Q: The target is the PTS system fructose subfamily IIC subunit from Spirochaetota.

Target sequence: MEGLIKMSLIDYINKDAIMIDVQETDKERLLSKMVERLNECGLLLSKDEAEHSIMAREKLMSTGVGNGIAIPHAKTDAVDKIVLTVATIKNGINYKSVDKKKVFIVFMLLAPKDSASENLKVLTTIAKILRDNSHFVEKLINTDKNEDIISLIAKEEMKL

Starting minibinder: GLERELAGEPWTDSQRQIARELVRVLEGEGDTDYTLRRLERFSNGDEIALFAIRYVLKEAAQR

Folding the sequences together gives this model.
């Protein structure tokens, strides 16, 4: 008998919310567009609260973690379950990352305020698939279909 | 190294210790589930997680 079914990153992602090659040059406009897309997909209880929470968290310290990646995240009443989405920016965006380099991939994570353990598990799983994996990052940047983003993430997570 | 960067954080000894453990987990060592259950007890667990993520990604880029 198969053991326990564990949750994977793709279980938190709605493919229709993924945004490929976003044409923004401003960090805050990018984050706002990602929140708007989540709202259009019916994933938010409140667009304004989600946007406020993401912006407030980003102001405390940039979530640009280096190597072309940002992980904007917030605990918020704007969701009743964990929501994860992805945007790519093929030409890169000035995100004020810790390494002062452009960001090409953004993982946005919204979690209910009482989901601390699950939120941390998602964050660490993202970090594990990105660690020492410039090939995976390159594939994501060059992907043109939302379902292929999903497939790439699932494939890398299975290697853990 | 890691101890120099930890010394720069306004954290307690417990917060620094869980950060060390999380770095080990991200590097493929240690018990992920055990470490995350302990991390969730900290009100700033997401800040500690982001520190560990940034540290691990920075070390990989320098190799």
């Amino acid at each position: 008998m198969e053991g326990l079914i564990k949750m994977s990153l793709i279980d938190y992602i709605n493919k229709d919310a993924i945004m490929i090659d976003v044409q923004e040059t401003d960090k805050e406009r990018l984050l706002s567009k990602m929140v708007e897309r989540l709202n259009e997909c019916g994933l938010l209880l409140s667009k304004d609260e989600a946007e406020h929470s993401i912006m407030a968290r980003e102001k405390l310290m940039s979530t640009g973690v280096g190597n072309g990646i940002a992980i904007p995240h917030a605990k918020t009443d704007a969701v009743d379950k964990i929501v994860l989405t992805v945007a790519t920016i093929k030409n890169g965006i000035n995100y004020k990352s810790v390494d002062k380099k452009k960001v090409f991939i953004v993982f946005m994570l919204l979690a209910p305020k009482d989901s601390a353990s699950e939120n941390l598990k998602v964050l660490t799983t993202i970090a594990k698939i990105l660690r020492d994996n410039s090939h995976f990052v390159e594939k994501l940047i060059n992907t043109d279909k939302n379902e292929d983003i999903i497939s790439l993430i699932a494939k890398e997570e299975m290697k853990l | 190294g890691l101890e120099r960067e930890l010394a720069g954080e306004p954290w307690t000894d417990s917060q620094r210790q869980i950060a060390r453990e999380l770095v080990r987990v991200l590097e493929g060592e240690g018990d992920t589930d055990y470490t995350l259950r302990r991390l969730e007890r900290f009100s700033n667990g997401d800040e500690i997680a982001l520190f560990a993520i940034r540290y691990v990604l920075k070390e990989a880029a320098q190799r």

A: All structures and binding effects discussed here come from computation, not measurement.

Q: Is the binder change L57F an upgrade over the starting design?

A: Yes, a predicted upgrade, and it becomes the reference. In helix 4, F57 keeps leucine's contacts with target V65 and L130, gives up a backbone hydrogen bond to N67, and adds I69, A127 and R131. The ring probably fills this largely nonpolar pocket more completely.

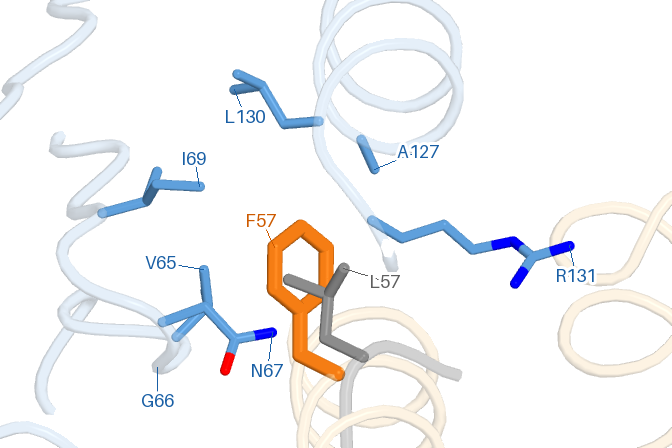
L57F, with the old side chain gray, the new one orange, and target residues including V65, I69 and L130 blue. Here and below, any dashes link polar atoms that lie close in one sampled model; the text goes by what most predictions agree on, which may be fewer bonds.

Q: Is the L50A candidate a stronger binder?

A: No, it is predicted to be weaker. L50, in helix 4, rests against target M61, T63 and H73, whereas alanine only grazes R57. Binder I53 and R54 also lose target V65, suggesting that leucine's bulk helps seat the helix.

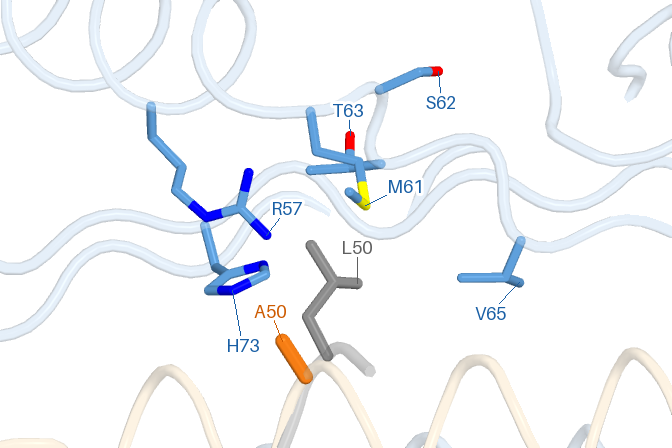
L50A beside target R57, M61, T63 and H73.

Q: Which way does binding move with E40A?

A: Upward in the model, so E40A joins L57F in the reference. This helix 3 position loses its hydrogen bond to target S117 but now nestles against both A116 and S117. A small side chain may fit here without the cost of partly burying a charge.

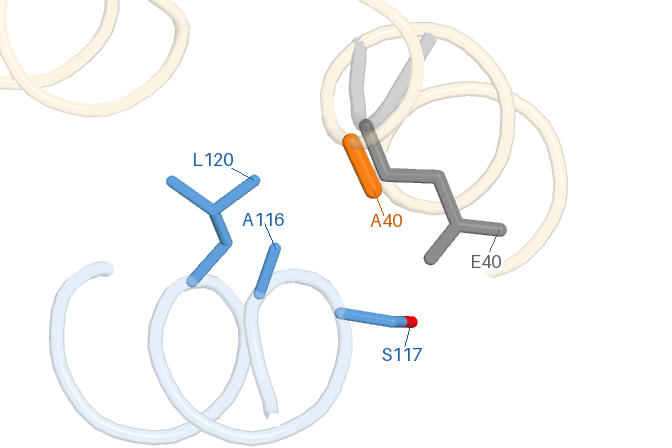
E40A beside target A116, S117 and L120.

Q: Might A60E bind more poorly?

A: No, similar binding is expected, and A60 stays. In helix 4, alanine touches target D132. Glutamate adds a salt bridge to target R131 and a hydrogen bond to the D132 backbone, but repulsion from the D132 side chain may cancel those gains.

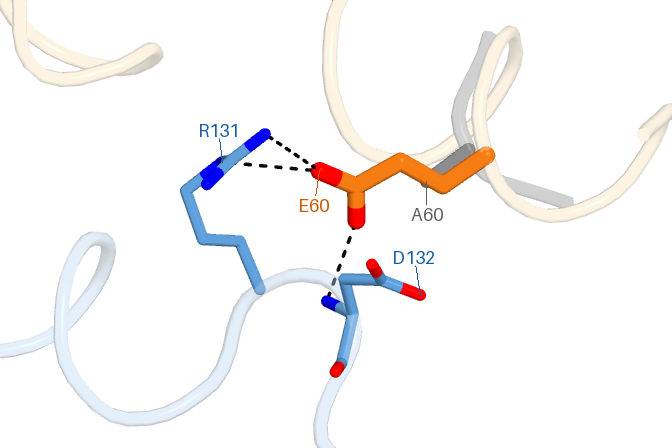
A60E beside target R131 and D132.

Q: Does G45L bind more or less avidly than the reference?

A: Less avidly, by prediction. In helix 4, glycine scarcely reaches target L120. Leucine presses against it, while binder L39 loses its own contact there. The added bulk may crowd this spot.

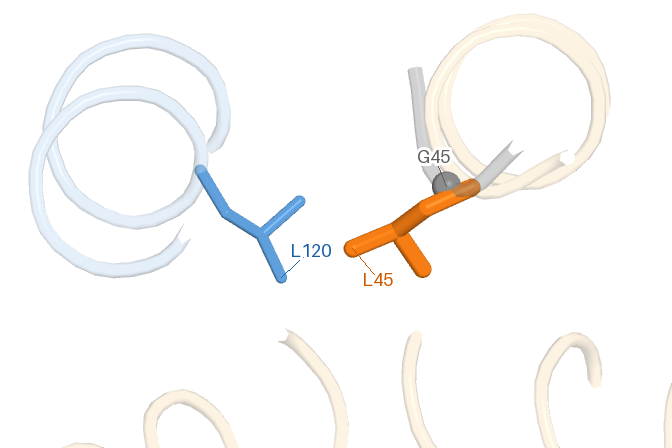
G45L beside target L120.

Q: L36Q: good or bad for binding?

A: Bad, with a large predicted drop. L36, in helix 3, lies against target L120 and K121. Glutamine keeps K121 and hydrogen-bonds to target T124, but loses L120. The polar bond apparently cannot replace that hydrophobic contact.

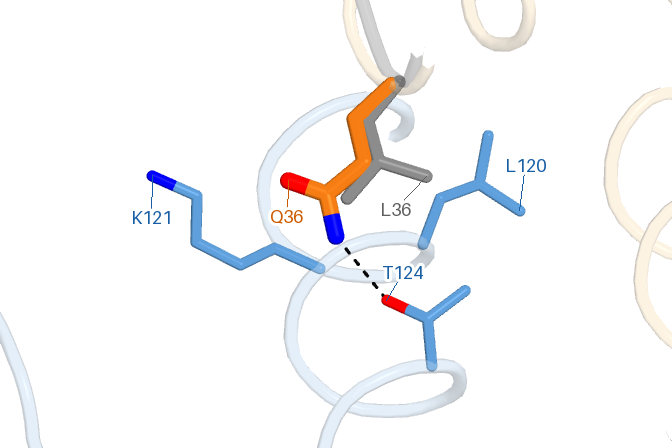
L36Q beside target L120, K121 and T124.

Q: Is D33E an upgrade?

A: No, it is a predicted sideways move, so D33 stays. The longer side chain in helix 3 trades a salt bridge with target K121 for contact with target M1 and L4, perhaps an even exchange.

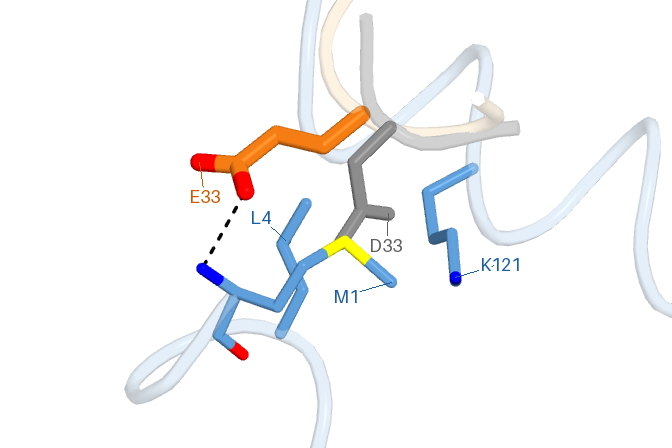
D33E beside target M1, L4 and K121.

Q: Is L36E a stronger binder?

A: No, it is modelled as weaker. Like glutamine, glutamate hydrogen-bonds to target T124 and loses L120, again suggesting a need for nonpolar contact. Binder D46 gains a salt bridge with target K75, which does not rescue the candidate.

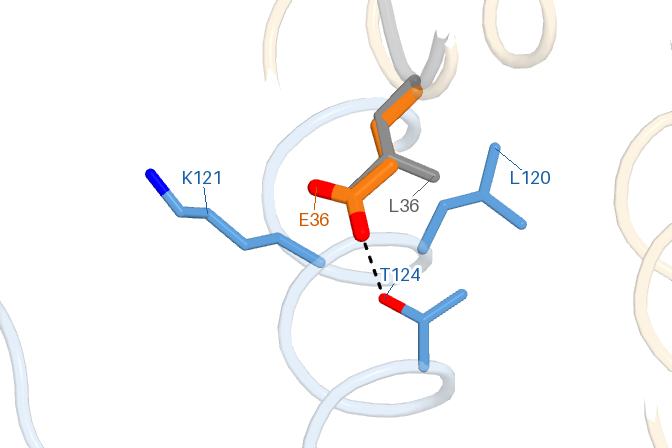
L36E beside target L120, K121 and T124.

Q: In which direction does L26P shift binding?

A: Sharply downward in the prediction. L26, in helix 2, leans on target T124. Proline makes no lasting contact, and the hydrogen bond from binder T32 to target K128 disappears. Lacking a backbone amide hydrogen, proline may distort the helix and shift its neighbours.

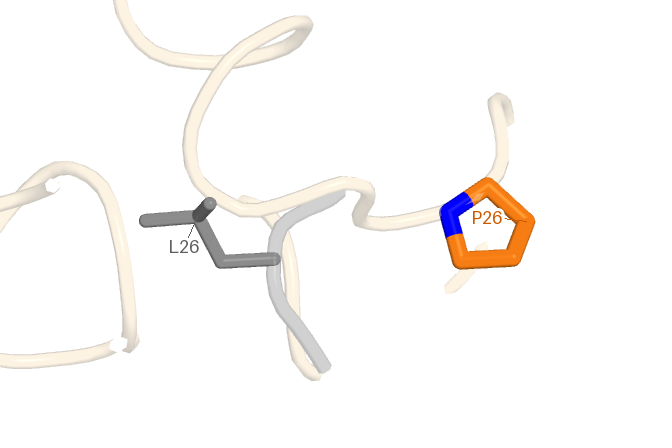
L26P, with the old binder overlaid on the new pose and no target residue near enough to draw.

Q: Might F57W bind more poorly?

A: Yes, poorer binding is expected. Tryptophan keeps most of phenylalanine's contacts and hydrogen-bonds to the backbone of target A127, but binder I53 loses target V65 and L123. The pocket seems to welcome one ring, while a double ring unsettles nearby packing.

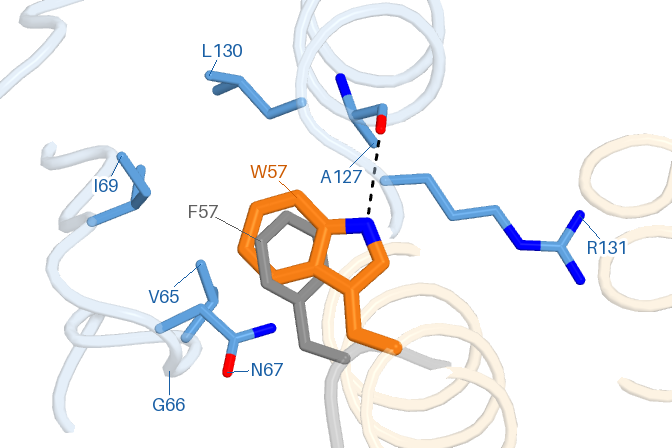
F57W among target V65, G66, I69, A127, L130 and R131.

Q: Does E27R bind more or less avidly?

A: About equally, by prediction, so E27 stays. Either side chain in helix 2 only brushes target R131, which may be why reversing the charge matters little.

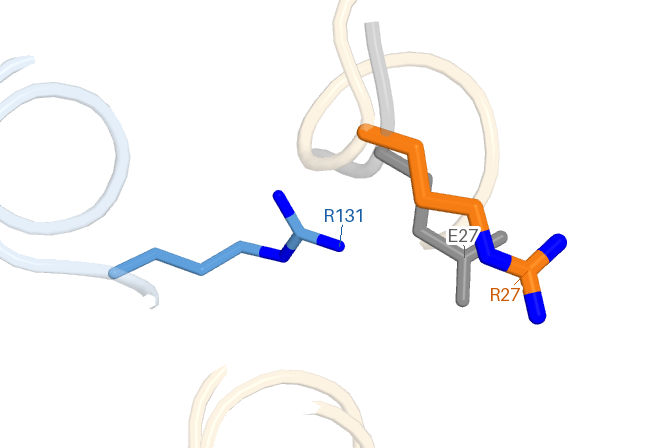
E27R beside target R131.

Q: R37I: good or bad for binding?

A: Neither: predicted binding holds steady, and R37 stays. In helix 3, arginine hardly reaches target S117. Isoleucine picks up target L4, a contact that seems to add little.

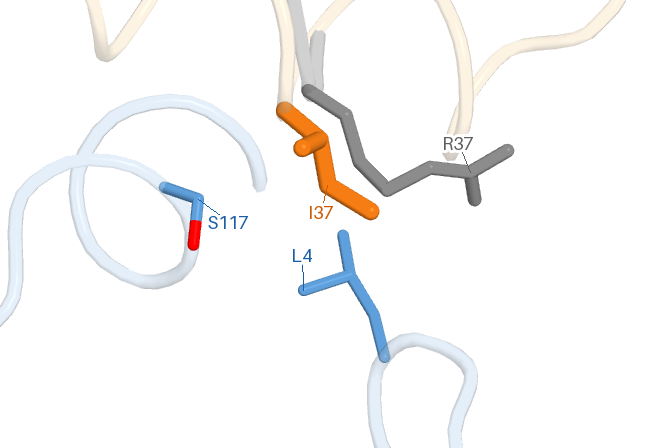
R37I beside target L4 and S117.

Q: Is L36V an upgrade over the reference?

A: Yes, a predicted upgrade, carried forward with L57F and E40A. Valine keeps target L120 and K121 and adds S117. Unlike glutamine and glutamate, it preserves the nonpolar contact with L120, and its compact shape may fit better than leucine's.

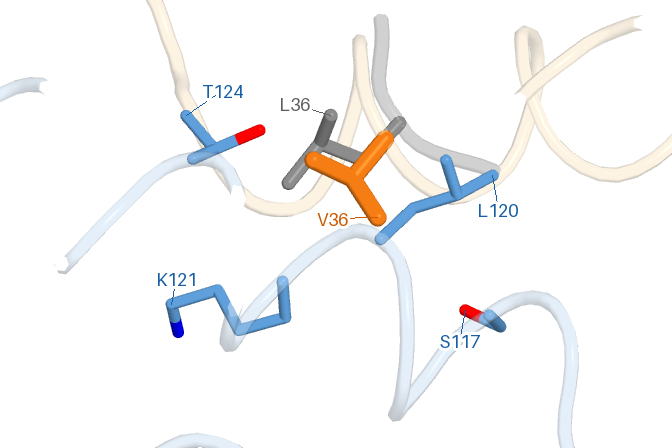
L36V beside target S117, L120, K121 and T124.

Q: Is L39G a stronger binder?

A: No, it is expected to bind about as well, and L39 stays. Glycine in helix 3 nearly abandons target L120. That contact may be dispensable, or offset as binder D46 meets target H73 and binder V56 meets target R131.

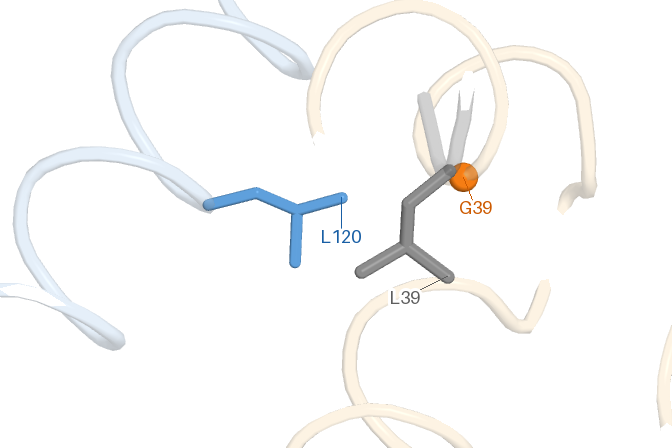
L39G beside target L120.

Q: Which way does R54K move binding?

A: Neither way in the model, so R54 stays. In helix 4, lysine loses target M61 but keeps V65, V98 and the hydrogen bond to the S62 backbone. Either long, basic side chain seems to serve.

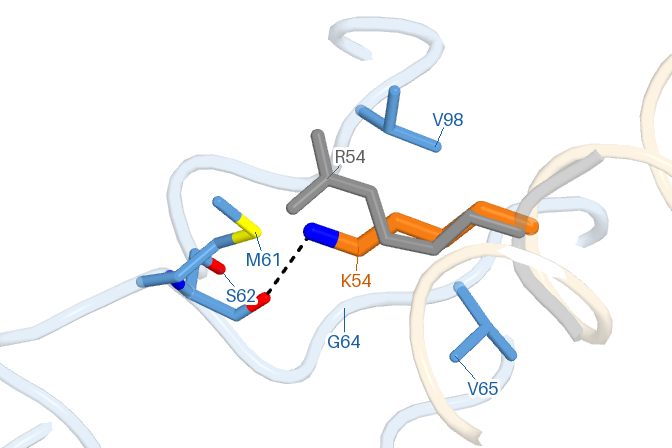
R54K beside target M61, S62, V65 and V98.

Q: Might L26Y bind more poorly?

A: Yes, poorer binding is predicted. Tyrosine keeps target T124 and the backbone hydrogen bond to R131, and adds A127. Elsewhere, despite some gains, binder V36, L50 and I53 lose target S117, M61 and L123, respectively. The ring may nudge the binder into a less favorable position.

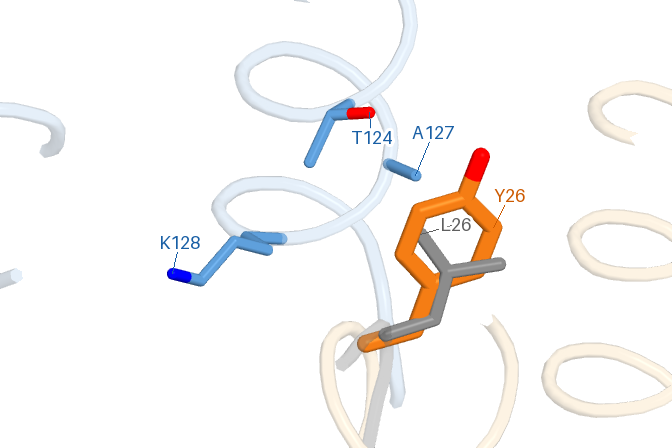
L26Y beside target T124, A127 and K128.

Q: Does R37E bind more or less avidly?

A: About equally, as computed, so the reference stands. Arginine skims target M1 and S117, and glutamate only S117. Together with R37I, this suggests a tolerant position at the rim.

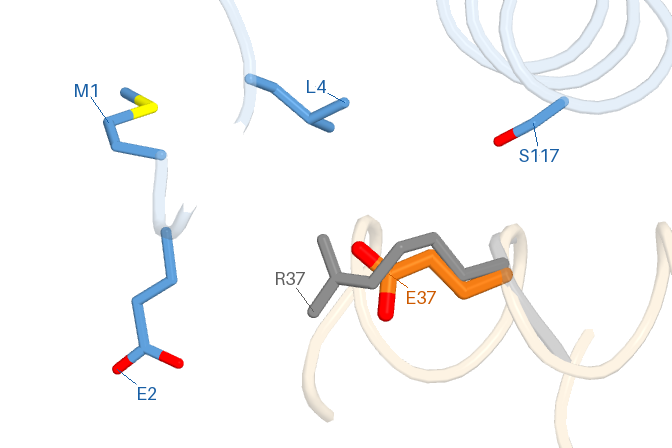
R37E beside target M1, E2, L4 and S117.

Q: Which candidate ranks best overall?

A: The one combining L36V, E40A and L57F. It is predicted to bind far better than the start, with a confidently modelled interface.

Its sequence: GLERELAGEPWTDSQRQIARELVRVLEGEGDTDYTVRRLARFSNGDEIALFAIRYVFKEAAQR

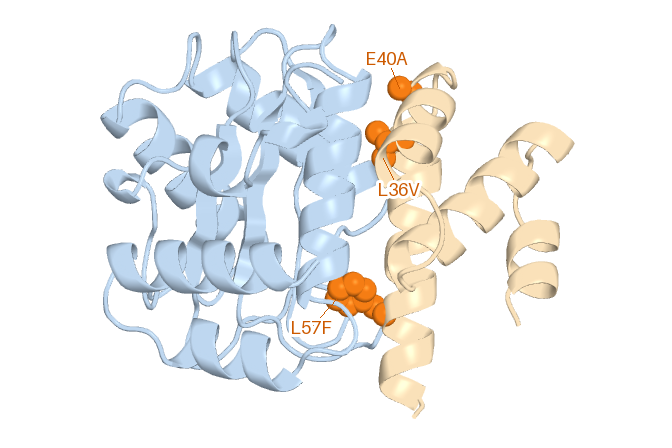
The whole complex, with the target pale blue, the binder pale orange, and the side chains changed by L36V, E40A and L57F as orange spheres.

Q: What does this target want from a binder?

A: The predictions favor nonpolar side chains of well-matched size. On binder helix 4, that means phenylalanine at 57 for the target pocket around V65, I69 and L130, and leucine at 50 against target M61, T63 and H73. Along the target helix from A116 to T124, they favor alanine at binder position 40, valine at 36 and leucine at 26.

Binder I53 adds nonpolar contact, and arginine or lysine suits position 54. Binder D33, D46 and R63 form modelled salt bridges with target K121, R57 and D132, respectively, though none is shown to be essential. Binder positions 27, 33, 37, 39 and 60 tolerate the changes tried.

In the binder, the predictions argue against polar side chains at 36, proline or tyrosine at 26, leucine in place of G45, trimming L50 to alanine, and enlarging F57 to tryptophan.